Sequential mutation of a two-helix minibinder against a TolC family protein

The target was a TolC family protein from Campylobacterales, possibly represented here by a single domain. Proteins of this family form outer-membrane channels that export molecules from Gram-negative bacteria.

Target sequence: FLPQIGAFAEASSADNTFLGDFSDHKAYTIGAKLSWNLFNGGVDNNTLEKARIEKLKTTTQVELAKKGIALQYDKIRTEIDSLNSQVKSLKKEQELADQIYKNYEGRYHEHLVSMSDVIIKQSQQIEKVLNLQMVKNKRNERIFALEKLSNGVK

The binder was an 87-residue minibinder built from two helices joined by a loop.

Starting design: KKKKKKKKKEIHLLIPYPLQGRYILHIARFMLQQQKKQAGDDDDGREQAEENLEVLKEILKHGRTIDKKLDELAKEEEEEEEEEEEE

In silico complex, binder last:
Amino acid sequence: FLPQIGAFAEASSADNTFLGDFSDHKAYTIGAKLSWNLFNGGVDNNTLEKARIEKLKTTTQVELAKKGIALQYDKIRTEIDSLNSQVKSLKKEQELADQIYKNYEGRYHEHLVSMSDVIIKQSQQIEKVLNLQMVKNKRNERIFALEKLSNGVK
Amino acid sequence: KKKKKKKKKEIHLLIPYPLQGRYILHIARFMLQQQKKQAGDDDDGREQAEENLEVLKEILKHGRTIDKKLDELAKEEEEEEEEEEEE
Repeated sequence: FLPQIGAFAEASSADNTFLGDFSDHKAYTIGAKLSWNLFNGGVDNNTLEKARIEKLKTTTQVELAKKGIALQYDKIRTEIDSLNSQVKSLKKEQELADQIYKNYEGRYHEHLVSMSDVIIKQSQQIEKVLNLQMVKNKRNERIFALEKLSNGVK
Repeated sequence: KKKKKKKKKEIHLLIPYPLQGRYILHIARFMLQQQKKQAGDDDDGREQAEENLEVLKEILKHGRTIDKKLDELAKEEEEEEEEEEEE
């Protein structure tokens, strides 16, 4: 069982290694493979028509790859926008939880609430701090993935 | 014979929210170690690791104060029990 934090960290590691390979290696390999196919295609008179067919097939494969990369880019960008909204909401929640905890500490000193009440509010404040940081870390990983996708494709 | 340590341990186990504070602290430390290893030497990775470290320090501070509050709560309950027995 993977705590969500543990699973997030493993996914971030895999994305960095995989994105590093994707940004530098897969985009270059796709380009090189398409260039080799075009270079190797001419032989005789029927070869001209076959070369035209292979050129069309290769051009279509390039356009599908471009569309796939653009879709991946848009997906990651949309995820970043969603995470930005989550960060804003969680930051307000964390600020409120901090204020509530500090209020309860003051009320405890005035004998208006119990020590157990203060401990509960303090634990809730810690949970909000952690949740905010987890979402910030996920957002940063997505931003890093987007940067590597852009650099690898140009 | 005073059983402060045993009663404090039992109260700590019976109040899940304070125990979750320690559990959250352990998870936060694990997360920061994984992020630090995977971020490498990138400038963005170093900035994220520094921010995570500051969050860990804050969580550690809260965890220690929660432990102190649990100790105080156990002491208060022991004192109340002694007063009731004398009455």

In the starting model, both binder helices lay along a largely helical stretch of the target between Met115 and Glu147. Helix 1 set Tyr17 against the target's Ile120, Ile24 against Ile126 and Met31 against Met134. Helix 2 ran the opposite way: its Asn52 hydrogen-bonded to the target's Gln133 and Asn137, Glu51 formed a salt bridge with Lys136, Ile59 met Ile126, Val129 and Leu130, and Leu70 reached Ile119. The structures and the changes in binding were all computed by a prediction model, not measured in the laboratory. Each design below was compared with the incumbent, the best design up to that point.

1. This design combined Asp42 to Glu, in the binder's loop, with His62 to Phe, in helix 2. Asp42 had only slight contact with the target's Phe144, whereas His62 lay against Tyr101 and Ile126 and hydrogen-bonded to Gln122 and Gln125. Following these mutations, the binder–target complex showed strongly impaired predicted binding, and the incumbent was kept. The model no longer placed the binder with confidence. A likely contributor is that Phe, being nonpolar, cannot replace the side-chain hydrogen bonds of His62, although the two mutations were not separated.

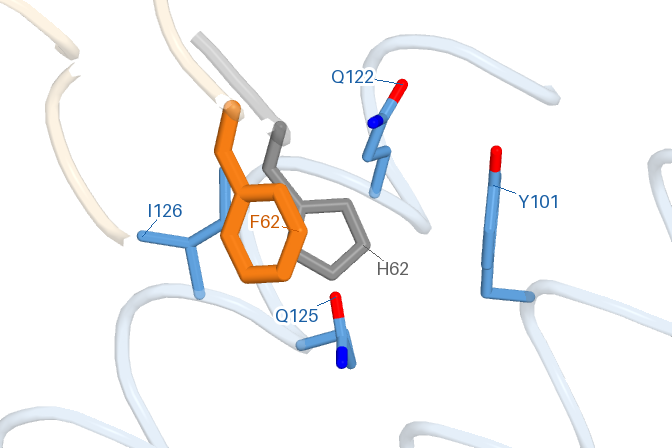
His62 to Phe, with the old side chain in gray, the new one in orange and the target's Tyr101, Gln122, Gln125 and Ile126 in blue. Here and below, any dashes link polar atoms that lie close in one sampled model; a bond that most other predictions lack is treated as absent in the text.

2. Three mutations were made together: Glu10 to Arg in helix 1, and Asp44 to Leu and Lys69 to Glu in helix 2. Glu10 had no lasting target contact. Asp44 sat near the target's Glu147, a like charge, while Lys69 formed a salt bridge with Glu105, hydrogen-bonded to Tyr101 and Gln122, and lay against Met115 and Ile119. The outcome of the three mutations was a large predicted destabilization of the complex, so none was carried forward. No reliable placement remained from which to read new contacts, and the old ones do not show which mutation was responsible.

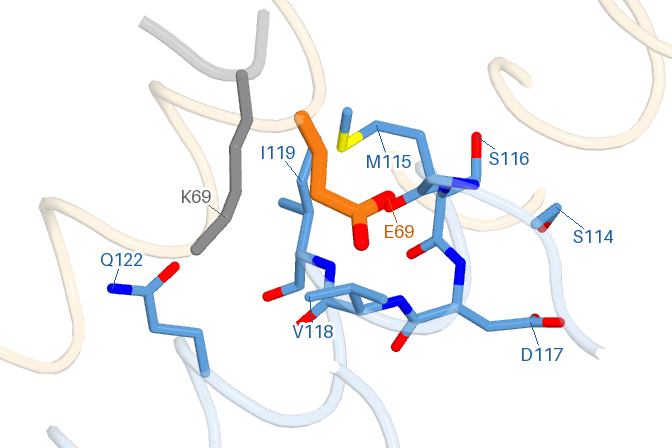
Lys69 to Glu, laid onto the earlier design's pose, with the target's Ser114 to Ile119 and Gln122.

3. The next design carried Val55 to Trp, Glu58 to Val and Leu70 to Tyr, all in helix 2. In the incumbent these residues rested against the target's Gln133, Val129 and Ile119, respectively. Taken together, the mutations gave a variant predicted to bind the target less tightly than the incumbent, which stayed in place. The modelled interface became uncertain. Trp and Tyr are both larger than the residues they replaced and may have been hard to fit against the target, but their effects cannot be told apart.

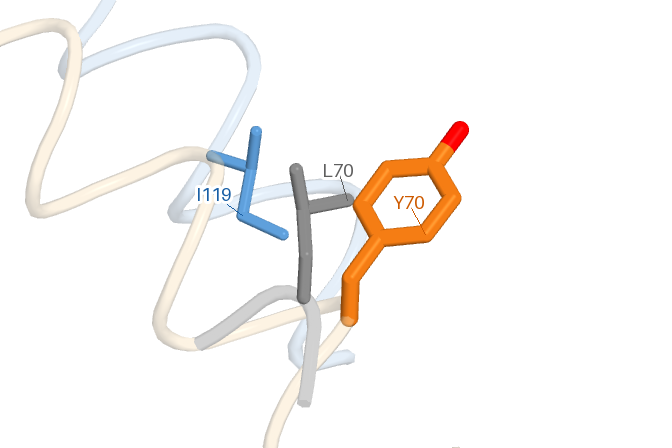
Leu70 to Tyr, laid onto the earlier design's pose, with the target's Ile119.

4. Gln34 to His in helix 1 was paired with Asp44 to Leu in helix 2. Gln34 had no lasting target contact, and Asp44 again faced the like charge of the target's Glu147. Under this pair, binding to the target was predicted to be better, and the design became the incumbent with both mutations. His34 still made no steady contact, while Leu44 settled against the target's Asn140. Removal of a negative charge near Glu147 probably helped, though His34 was never tested separately.

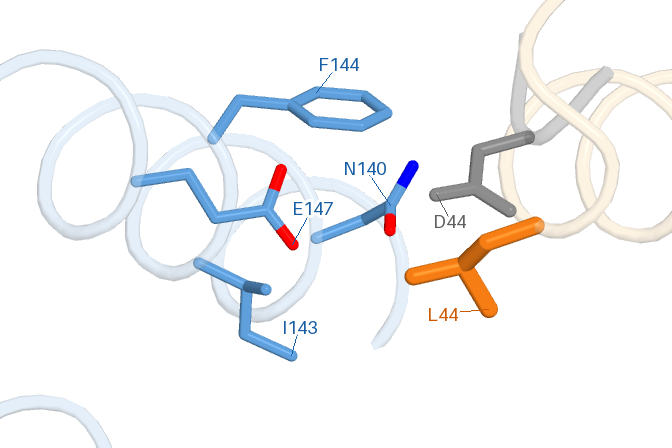
Asp44 to Leu, with the target's Asn140, Ile143, Phe144 and Glu147.

5. Ala28 to Met in helix 1 was combined with Glu72 to Pro in helix 2. Ala28 only grazed the target's Leu130, and Glu72 lay against Met115. Following these mutations, the binder–target complex showed strongly impaired predicted binding, and the incumbent was retained. The binder could not be placed reliably. Proline tends to disrupt helices, which may account for much of the loss, but Met28 could also have contributed.

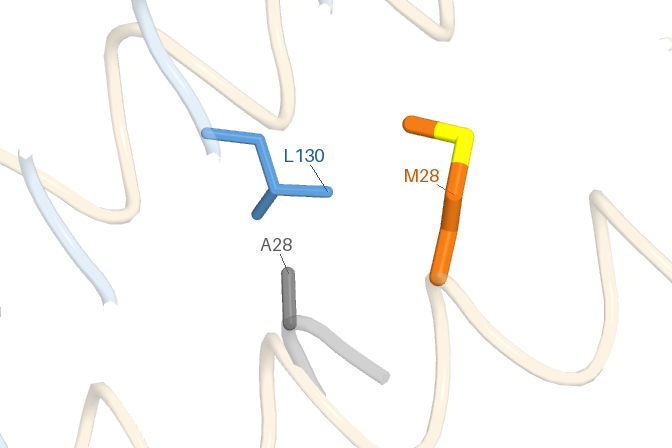
Ala28 to Met, laid onto the earlier design's pose, with the target's Leu130.

6. Glu10 to Arg, Gly21 to Asn and Ile24 to Arg were introduced together in helix 1. Neither Glu10 nor Gly21 had a steady target contact, and Ile24 by now had only a light one, with the target's Leu130. The outcome of the three mutations was a predicted stabilization of the complex, and all three were carried forward. Arg24 formed a salt bridge with the target's Glu127, hydrogen-bonded to Ser123 and lay along Ile126 and Leu130. Asn21 came just within reach of Ile126, and Arg10 remained free. The pairing of opposite charges at Arg24 is the most visible likely reason, but the mutations were not isolated.

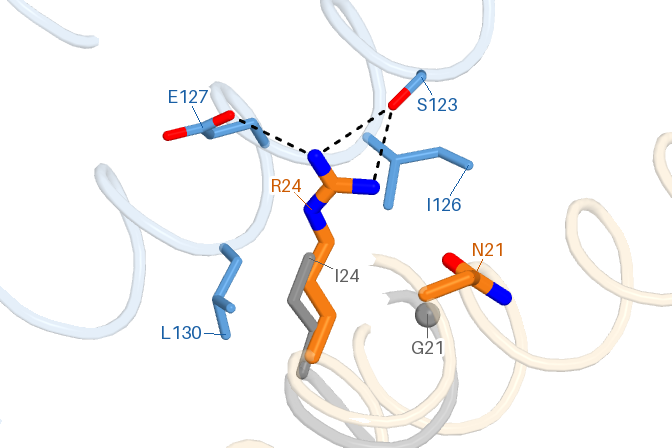
Ile24 to Arg and Gly21 to Asn, with the target's Ser123, Ile126, Glu127 and Leu130.

7. This design joined Asp42 to Asn in the loop with Gln48 to Arg and Lys69 to Thr in helix 2. Asp42 touched the target's Phe144 only lightly. Gln48 hydrogen-bonded to Asn137 and Asn140, and Lys69 kept its salt bridge with Glu105 and its contacts with Met115, Ile119 and Gln122. Taken together, the mutations gave a variant predicted to bind less tightly than the incumbent, which was kept. The binder adopted a different pose in which none of the three new residues held the target. Thr is much shorter than Lys, so position 69 may have lost its reach, but the other two changes remain possible causes.

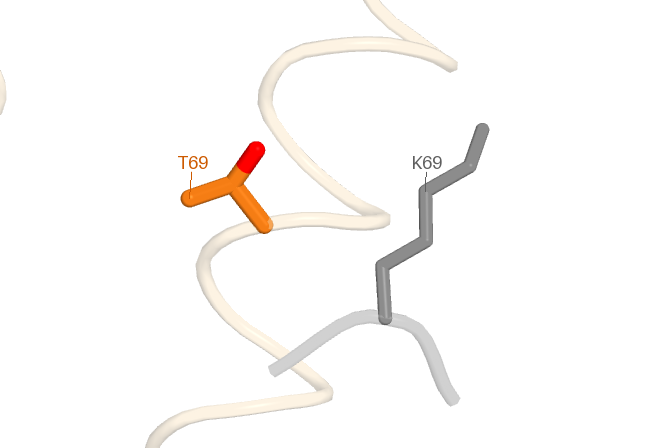
Lys69 to Thr, with the old binder laid onto the new pose and no target residue close enough to be drawn.

8. Arg24 to Ser in helix 1 was tried with Ile66 to Leu in helix 2. Arg24 held the target's Ser123 and Glu127 as described above, and Ile66 rested against Gln122. Under these mutations, binding to the target was predicted to be far worse, and the incumbent did not change. The modelled placement lost its certainty. Ser carries no charge and so cannot keep the salt bridge with Glu127, a probable part of the loss, although Leu66 was changed at the same time.

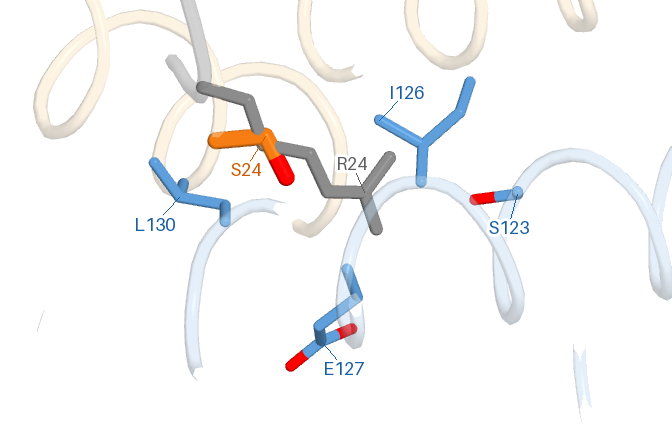
Arg24 to Ser, laid onto the earlier design's pose, with the target's Ser123, Ile126, Glu127 and Leu130.

9. Asn21 to Gly in helix 1 accompanied Glu51 to His in helix 2. Asn21 had slight contact with the target's Ile126, whereas Glu51 hydrogen-bonded to Gln133 and formed a salt bridge with Lys136. Following these mutations, the complex showed strongly impaired predicted binding, and the incumbent remained. No dependable interface was left. His lacks the negative charge that Glu51 offered Lys136, which may explain the result, with the contribution of Gly21 unresolved.

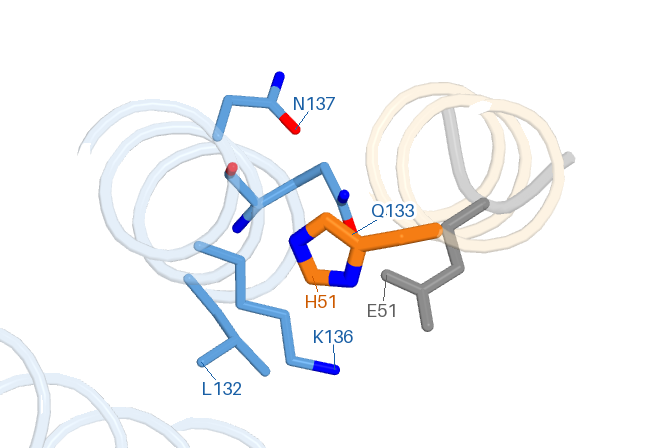
Glu51 to His, laid onto the earlier design's pose, with the target's Leu132, Gln133, Lys136 and Asn137.

10. Glu51 to Lys, Lys69 to Asn and Glu72 to Gln were combined in helix 2. Glu51 and Lys69 held salt bridges with the target's Lys136 and Glu105, while Glu72 made only light contact with Met115. The outcome of the three mutations was a large predicted destabilization of the complex, and the incumbent was kept. The binder moved to another pose, where none of the new residues had a steady contact. Lys51 would have placed a like charge near the target's Lys136, a probable but unisolated cause.

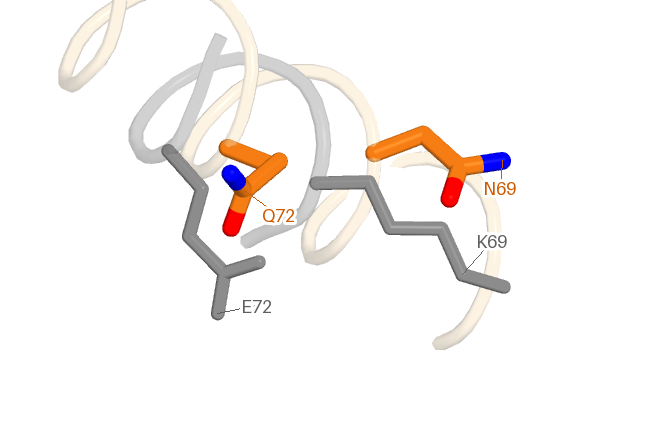
Lys69 to Asn and Glu72 to Gln, with the old binder laid onto the new pose and no target residue close enough to be drawn.

11. Two further mutations in helix 2, Glu58 to Leu and Thr65 to Leu, were made together. Glu58 hydrogen-bonded to the target's Gln125 and lay against Val129, and Thr65 hydrogen-bonded to Gln122. Taken together, they gave a variant predicted to bind the target more tightly than the incumbent, and both were carried forward. Leu58 and Leu65 themselves kept only light contact with Val129 and Gln122. Elsewhere, the binder's Met31 gained contact with the target's Asn137 and Gln48 with Lys136, while His62 lost its hydrogen bond to Gln125. These mixed changes do not clearly explain the gain.

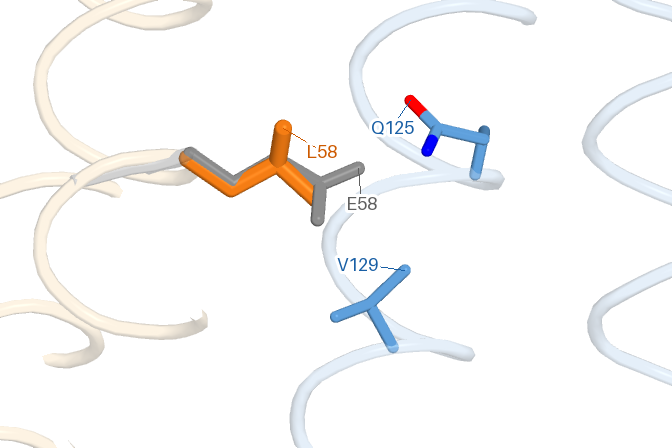
Glu58 to Leu, with the target's Gln125 and Val129.

12. Ile27 to Val in helix 1 was joined by His62 to Ile and Ile66 to His in helix 2. Ile27 lay against the target's Leu130 and Met134, His62 met Tyr101 and Ile126 and hydrogen-bonded to Gln122, and Ile66 touched Gln122 and Ser123. Under these mutations, binding to the target was predicted to be far worse, and the incumbent was retained. The pose changed, and all three positions lost steady contact. Ile62 cannot form the side-chain hydrogen bond to Gln122, one likely factor among three simultaneous changes.

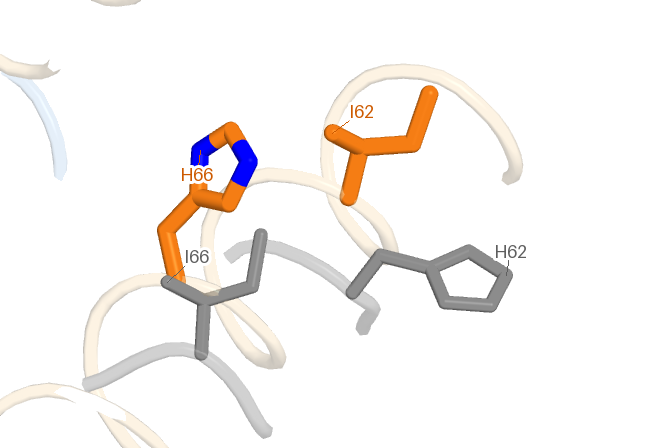
His62 to Ile and Ile66 to His, with the old binder laid onto the new pose and no target residue close enough to be drawn.

13. Glu51 to Phe and Ile59 to Val were placed together in helix 2. Glu51 still bound the target's Gln133 and Lys136, and Ile59 rested against Ile126. Following these mutations, the complex showed strongly impaired predicted binding, and the incumbent stood. The interface could no longer be modelled with confidence. Phe51 has no charge to pair with Lys136, which probably mattered, though the smaller Val59 may also have weakened the contact with Ile126.

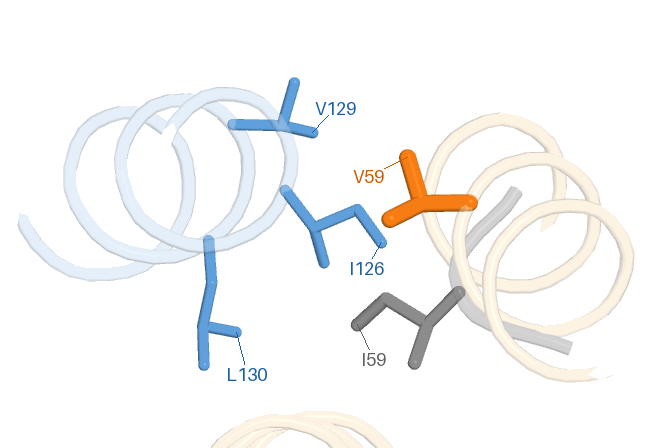
Ile59 to Val, laid onto the earlier design's pose, with the target's Ile126, Val129 and Leu130.

14. Tyr17 to Val in helix 1 was combined with Gln48 to Met and Lys69 to Glu in helix 2. Tyr17 lay against the target's Ile119, Ile120 and Ser123. Gln48 met Lys136, Asn137 and Asn140, with a hydrogen bond to Asn140, and Lys69 kept its salt bridge with Glu105. The outcome of the three mutations was a predicted stabilization of the complex, and all were carried forward. Val17 retained only Ser123, and Met48 retained Lys136 and Asn137. Glu69 gave up Glu105 but hydrogen-bonded to the side chain and backbone of the target's Ser116, while Arg10 gained Ser114 and Leu13 gained Ile120. Glu69's polar match with Ser116 may have helped, but the same residue had appeared in the failed combination of paragraph 2, so its benefit may depend on its surroundings.

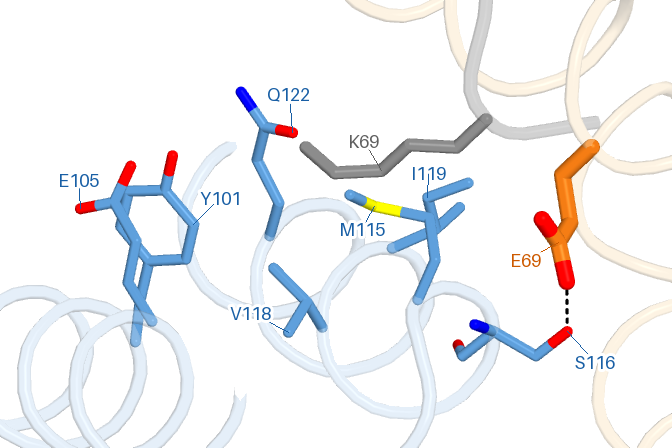
Lys69 to Glu, with the target's Tyr101, Glu105, Met115, Ser116, Val118, Ile119 and Gln122.

15. Gly45 to Leu and Leu53 to Lys were made near the start of helix 2. Gly45 had slight contact with the target's Asn140, and Leu53 had no steady contact. Taken together, they gave a variant predicted to bind far less tightly than the incumbent, which was kept. The binder shifted to a different pose, with Leu45 against the target's Met115 and Ile119 and Lys53 only near Tyr101, Glu105 and Gln122. Leu is much bulkier than Gly and may not have fitted the original arrangement, but Lys53 was not ruled out.

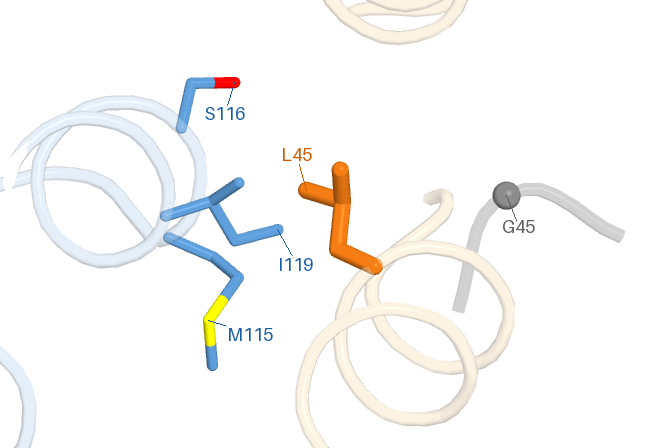
Gly45 to Leu, with the old binder laid onto the new pose and the target's Met115, Ser116 and Ile119.

16. Tyr23 to Gly in helix 1 was paired with Gly45 to Leu in helix 2. Tyr23 made no steady target contact, and Gly45 touched Asn140 lightly. Under this pair, binding to the target was predicted to be far worse, and the incumbent was unchanged. The pose differed again, with Leu45 now against the target's Ile119 and Gly23 free. Gly tends to loosen helices, so helix 1 may have suffered as well as the site around position 45.

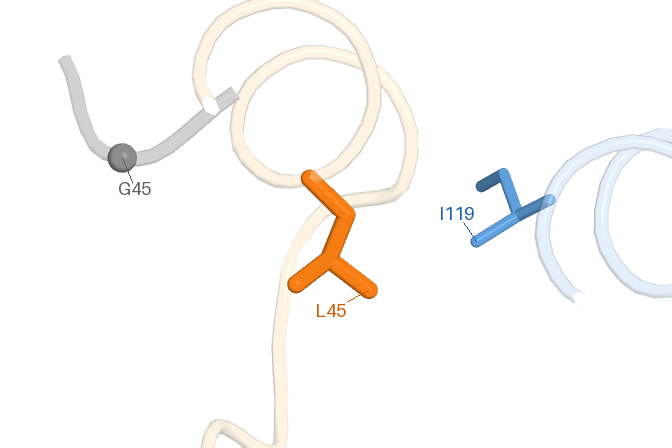
Gly45 to Leu, with the old binder laid onto the new pose and the target's Ile119.

17. Gly45 to Leu and Ile66 to Thr in helix 2 were combined with Glu87 to Ser at the binder's end. Gly45 and Ile66 had slight contacts with the target's Asn140 and Ile119, respectively, and Glu87 had none. Following these mutations, the complex showed strongly impaired predicted binding, and the incumbent was retained. The binder had no reliable placement. The bulk of Leu45 is again a plausible cause, but Thr66 is also smaller and more polar than Ile, and the two were not separated.

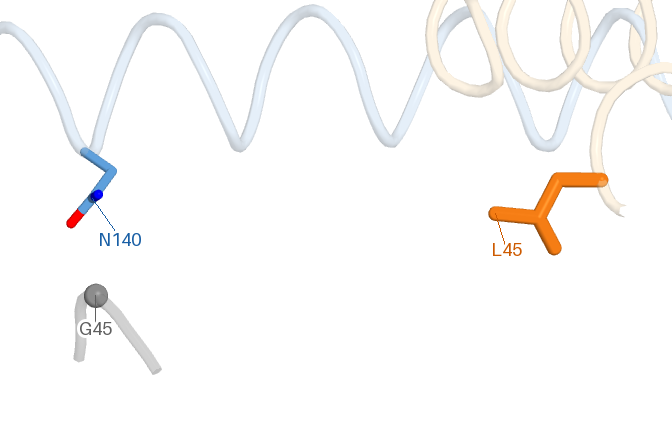
Gly45 to Leu, laid onto the earlier design's pose, with the target's Asn140.

The overall best was therefore the design of paragraph 14, predicted to bind far better than the starting design and modelled with a confident interface.

Final design: KKKKKKKKKRIHLLIPVPLQNRYRLHIARFMLQHQKKQAGDDDLGREMAEENLEVLKLILKHGRLIDKELDELAKEEEEEEEEEEEE

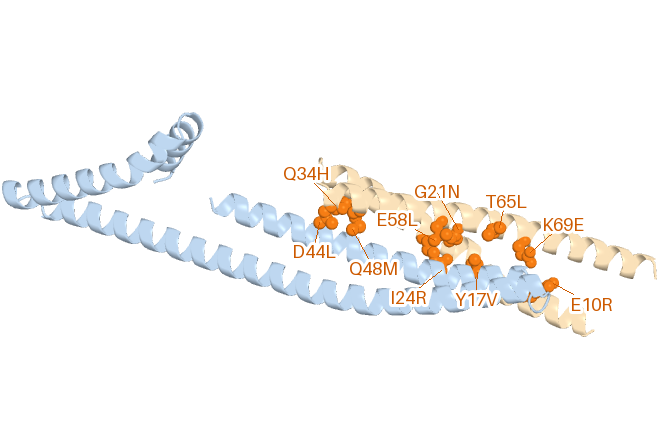
The whole final complex, with the target in pale blue, the binder in pale orange and the side chains that differ from the start as orange spheres.

What this target wants from a binder, as far as the predictions go, is a two-helix surface that combines nonpolar contacts with a few well-placed polar ones. In helix 1, the predictions favor nonpolar side chains at Leu13, Leu14, Ile27 and Met31, which meet the target's Ile119, Ile120, Leu130 and Met134, and a positive charge at Arg24, which pairs with Glu127.

In helix 2, the most consistent position was Glu51, facing the target's Lys136 and Gln133: His, Lys and Phe all accompanied large predicted losses, though never alone. His62 appears useful for its hydrogen bond to Gln122, since combinations with Phe or Ile there also failed. Leu was favored at position 44, near Asn140 and Ile143, and came with gains at 58 and 65. At 69, Glu suited Ser116 in the final design, whereas Thr and Asn appeared only in losing combinations; Glu also failed once in an earlier background, so this preference is conditional.

The predictions advise against Leu at position 45, which was present in three failed combinations, and caution against Pro or additional Gly within the helices. Acidic residues near the target's Glu147 also deserve care. Asp42 still sits there in the final design, but Glu and Asn at that position were tried only within losing combinations, so its best replacement, if any, remains open.